The starting design was a 93-residue minibinder that laid its second and third helices against a helix and neighbouring loops of the target, a META domain-containing protein from Pedobacter. All structures and binding outcomes here were computed, and none was measured in an experiment.

Target sequence: MKTQFLATLVVIAAAFTACKKDNDQNPGDGAALPKGQYRLIEMHQLNAQGKDSATVEFPVSGLSLTFDQAKQTANVSGKPENIQLSGSYTVSDKDGLKDVKISTSKIAPGENDMKVVQFLELGQQFENKGRNVIIHTKDKGYLVFSMQK

Starting binder: SREERIKEQAKELLDEYLDYVQNNRDNDELRREIANKMVDFYVENKDAKKLSKKEKEYLDIVIEMYLSLQSMDENFDYEKKAEEIERRLKRLD

The binder's V39, Y42, I63 and Y66 gathered around target M114. Polar contacts flanked this hydrophobic centre: binder R31 formed a salt bridge with target E121, K46 with target E111, and D40 with target K140. Each candidate was made from the template, the best design up to that point, and compared with it. Edited positions always belong to the binder.

The first candidate combined V43→F and Y66→F. In the second helix, V43 had rested against target K115, while Y66, in the third, had touched target M114. Binding was predicted to improve, and this became the template. F43 kept the K115 contact and F66 reached target V117 as well as M114. Binder Q70 and M72 also met the target's T104 and S103. A ring without a hydroxyl may suit the nonpolar patch better, though the two edits' shares could not be separated.

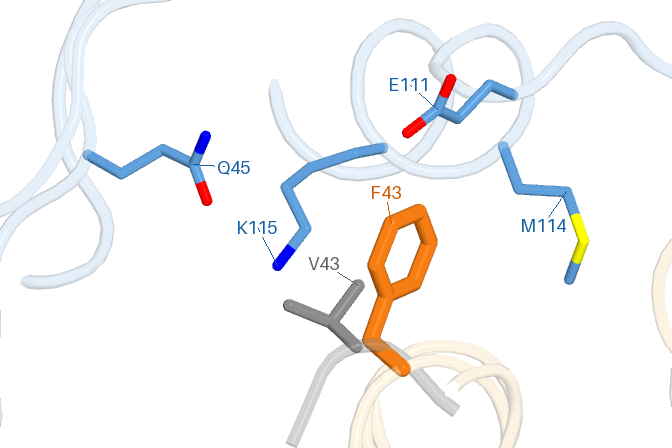
V43→F beside target E111, M114 and K115, with the old side chain gray, the new one orange and target residues blue. In every panel, a dashed line is a polar contact in that particular model; only those that persist from model to model count as bonds in the text.

Next came D40→E and M72→V. D40 had bonded to target Q118 and K140, and M72, in a loop, had touched target S103. Following these edits, predicted binding was greatly reduced. E40 kept both interactions, but V72 found no steady partner, and binder N36 lost its hydrogen bond to Q118. Valine was perhaps too short to reach the target.

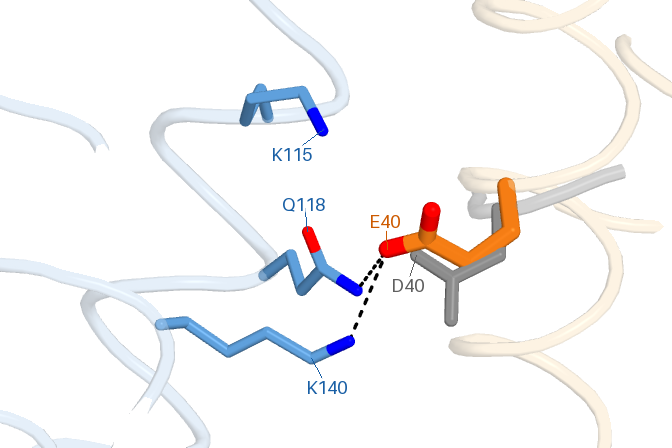
D40→E with target K115, Q118 and K140.

V39→A and Q70→H changed a valine lying against target M114 and Q118 and a third-helix glutamine touching target T104. The modelled outcome was an improvement, and both edits were carried forward. A39 retained only Q118. H70 made a backbone-to-backbone hydrogen bond with T104, reached target V117 and hydrogen-bonded to target E121, while binder M72 gained target Q84 and L85. Histidine, both flat and polar, plausibly suited this junction of loop and helix.

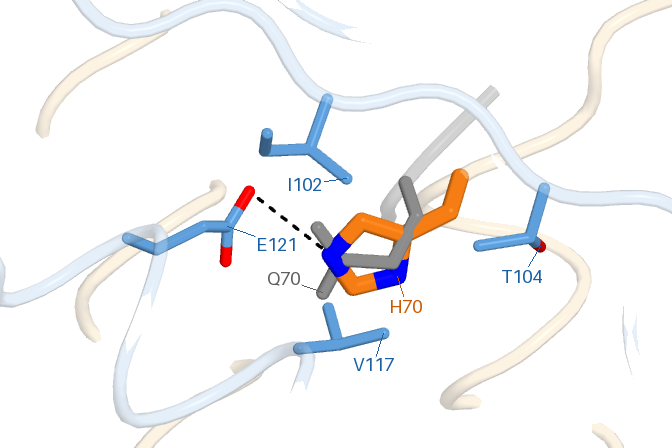
Q70→H with target I102, T104, V117 and E121.

K50→G replaced a loop lysine with no steady target contact, and L67→A a third-helix leucine that only grazed the target loop from T104 to P109. Predicted affinity improved, making this the template. G50 stayed clear of the target and A67 settled against P109. Binder Y42 gained a hydrogen bond to target E111, and binder D47 no longer sat near that like charge. The smaller side chains may have let the binder seat more comfortably.

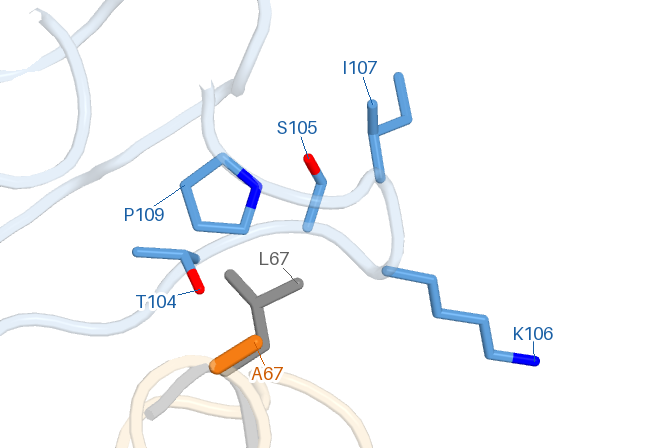
L67→A with the target loop residues T104, S105, K106, I107 and P109.

F43→L and F66→Y altered the rings covering target E111, M114 and K115 (F43) and M114 and V117 (F66). Binding was predicted to deteriorate sharply. L43 kept its neighbours, but Y66 lost V117, Y42 lost E111, and D47 again approached that glutamate. Either edit could have disturbed the fit around M114.

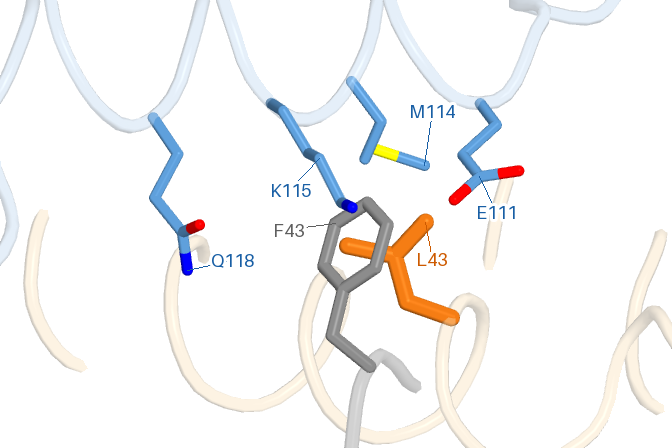
F43→L with target E111, M114, K115 and Q118.

Another candidate paired F66→Y with M72→K. F66 had touched target M114 and V117, while M72 had spanned target Q84, L85, S103 and T104, bonding to the last through its backbone. After these edits, computed binding was much weaker. Y66 hydrogen-bonded to the backbone of M114 but again lost V117, and K72 kept only S103. The new hydrogen bond apparently could not repay the lost packing.

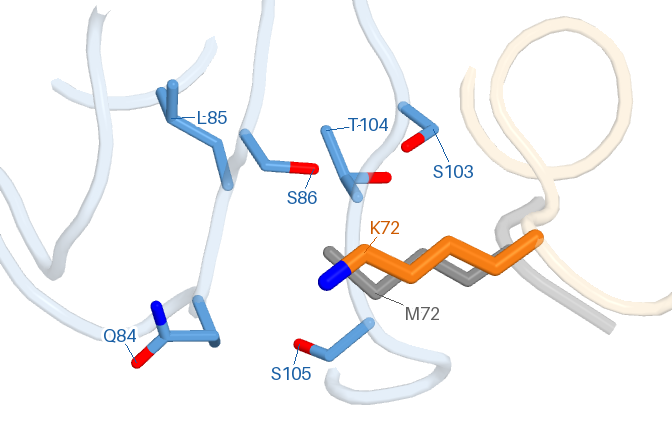
M72→K with target Q84, L85, S86, S103, T104 and S105.

A39→E and S71→E put glutamates where an alanine had met target Q118 and a loop serine had brushed target T104. The predicted result was a large loss. The binder could not be placed with confidence, so its new contacts were unknown. A charge crowded in near target M114 and V117 was one possible cause.

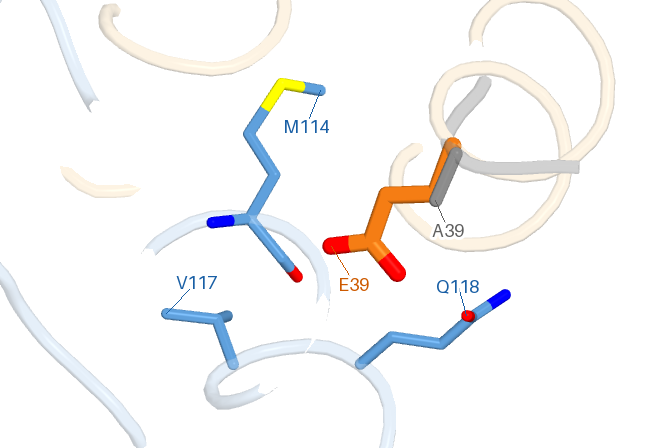
A39→E with target M114, V117 and Q118.

R32→Y came with D40→E. In the second helix, R32 had hydrogen-bonded to the backbone of target V100 and leaned on E121, and D40 had held target Q118 and K140. Expected affinity worsened greatly. Y32 touched V100 and E121 without the hydrogen bond, E40 kept its partners, and binder D28 lost target K101. Arginine may have been anchoring this edge, although E40 had now featured in two large losses.

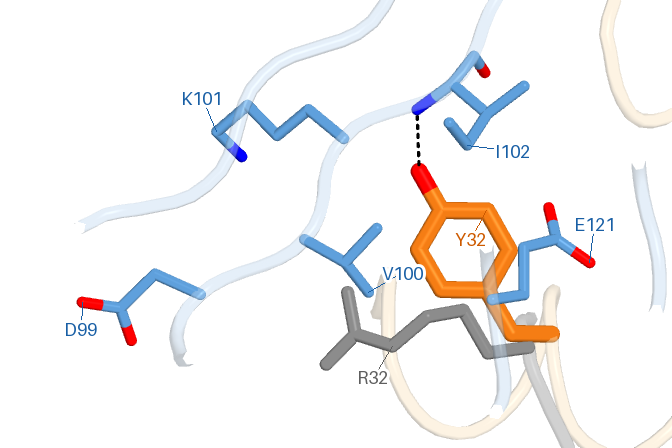
R32→Y with target D99, V100, K101, I102 and E121.

F43→D and H70→F replaced the ring over target E111, M114 and K115 and the histidine set among target I102, T104, V117 and E121. Modelled binding fell steeply. D43 formed a salt bridge with K115 but gave up the ring's packing. F70 kept the histidine's neighbours and backbone bond but could not hydrogen-bond to E121. The result suggested that position 43 needed bulk, position 70 a polar ring, or both.

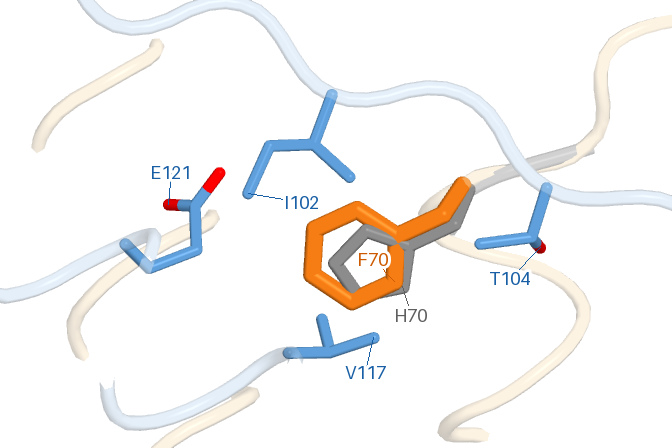
H70→F with target I102, T104, V117 and E121.

F43→L was then paired with I63→E. F43 had covered target E111, M114 and K115, and I63, in the third helix, had touched target P109 and M114. With these edits, predicted binding was reduced. L43 lost M114, and Y42 again let go of E111. E63 kept both contacts, but probably paid for placing a charge against nonpolar side chains.

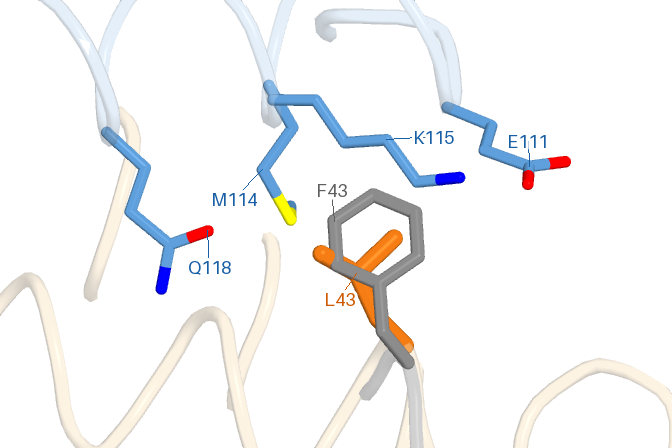
F43→L with target E111, M114, K115 and Q118.

N36→M and I63→V changed a second-helix asparagine that hydrogen-bonded to target Q118 and touched L122, and the isoleucine against target P109 and M114. The computed outcome was a heavy loss. M36 spread over Q118, E121 and L122 without the hydrogen bond, V63 kept its partners, and H70 lost its packing against E121. Extra nonpolar contact seemed a poor substitute for the bond, though the shorter valine may also have mattered.

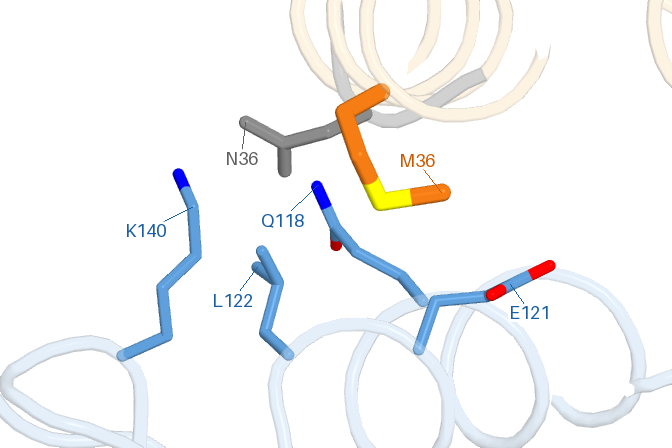
N36→M with target Q118, E121, L122 and K140.

Y42→L and M72→P followed. Y42, in the second helix, had hydrogen-bonded to target E111 and touched M114, and M72 had lain across target Q84, L85, S103 and T104. Predicted affinity dropped a long way. L42 kept only M114, and P72 merely skimmed S103 and T104. Leucine has no hydroxyl and proline no backbone NH, which may explain why both hydrogen bonds vanished.

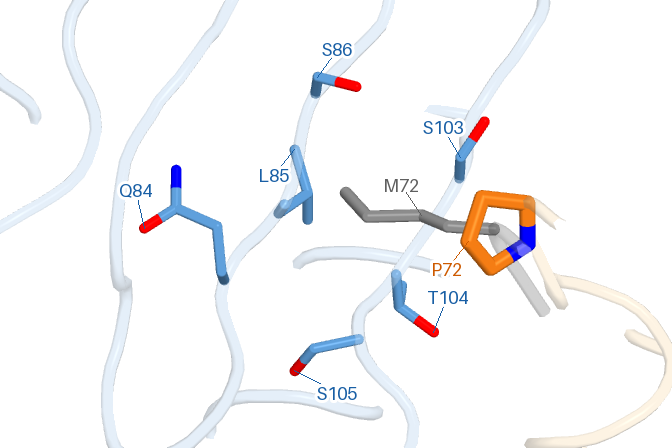
M72→P with target Q84, L85, S86, S103, T104 and S105.

R31→I was combined with Y42→L, replacing the second-helix arginine paired with target E121 and the tyrosine against target E111 and M114. Binding was predicted to deteriorate greatly. I31 had no steady contact and L42 again held only M114. Binder D28 gained a salt bridge to target K101, which apparently could not offset leaving both glutamates with fewer partners.

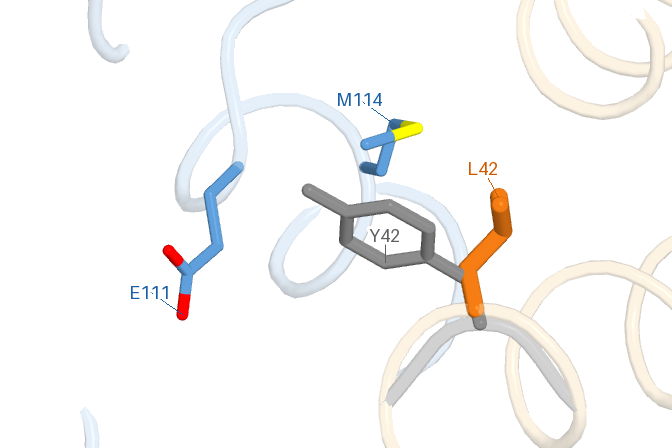
Y42→L with target E111 and M114.

M38→A and F43→L shortened a second-helix methionine that only grazed target M114 and the ring covering target E111, M114 and K115. Following the pair, modelled binding was far weaker. A38 made no steady contact, L43 kept only K115, and Y42 lost its bond to E111. That bond disappeared in every candidate carrying L43, suggesting that phenylalanine helped position the neighbouring tyrosine.

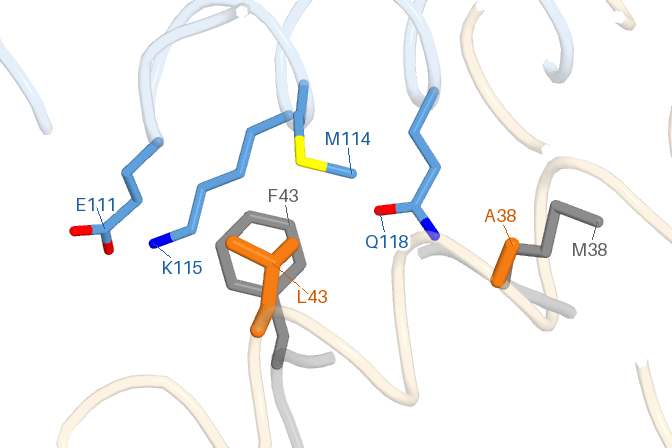
F43→L and M38→A with target E111, M114, K115 and Q118.

D40→L and H70→Q replaced the aspartate bonded to target Q118 and K140 and the histidine bonded to target T104 and E121. The predicted outcome was a large loss, with no reliable placement from which to read contacts. Earlier templates had accommodated Q70, so suspicion fell on leucine, which can form neither of the aspartate's bonds, but this remained an inference.

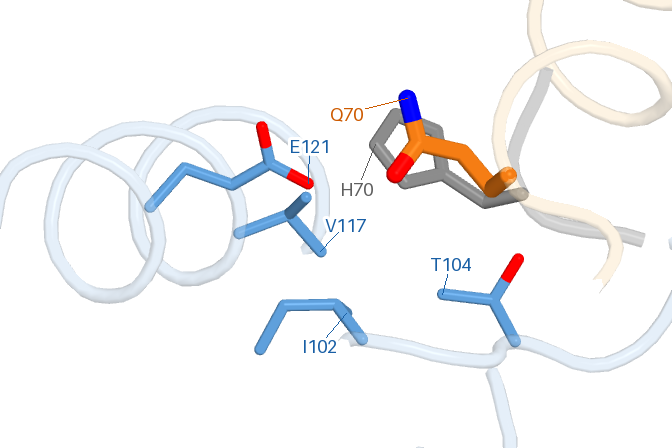
H70→Q with target I102, T104, V117 and E121.

The best design overall was the fourth candidate, carrying V39→A, V43→F, K50→G, Y66→F, L67→A and Q70→H. It was predicted to bind far better than the start, with a confidently modelled interface.

Final binder: SREERIKEQAKELLDEYLDYVQNNRDNDELRREIANKMADFYFENKDAKGLSKKEKEYLDIVIEMFASLHSMDENFDYEKKAEEIERRLKRLD

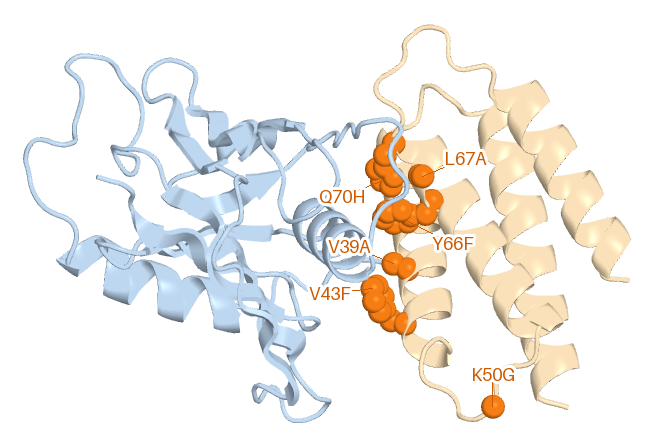
The final complex, with the target pale blue, the binder pale orange and side chains that differ from the start as orange spheres.

Because edits came in pairs, no single preference was isolated. Taken together, the predictions favor a nonpolar cover over the target's M114, V117 and P109, with phenylalanine at binder positions 43 and 66, isoleucine at 63 and small residues at 39 and 67. They favor histidine at 70, linking target T104 and E121, and a long, uncharged methionine at 72, reaching target Q84 and L85. Around the rim they favor matched polar partners: binder Y42 and K46 for target E111, N36 and D40 for Q118, D40 for K140, R31 for E121, and R32 for the backbone of V100. They disfavor charges at 39, 43, 63 or 72, leucine at 43, tyrosine at 66, a longer acid at 40, and trading the rim's hydrogen bonds and salt bridges for hydrophobic contact alone.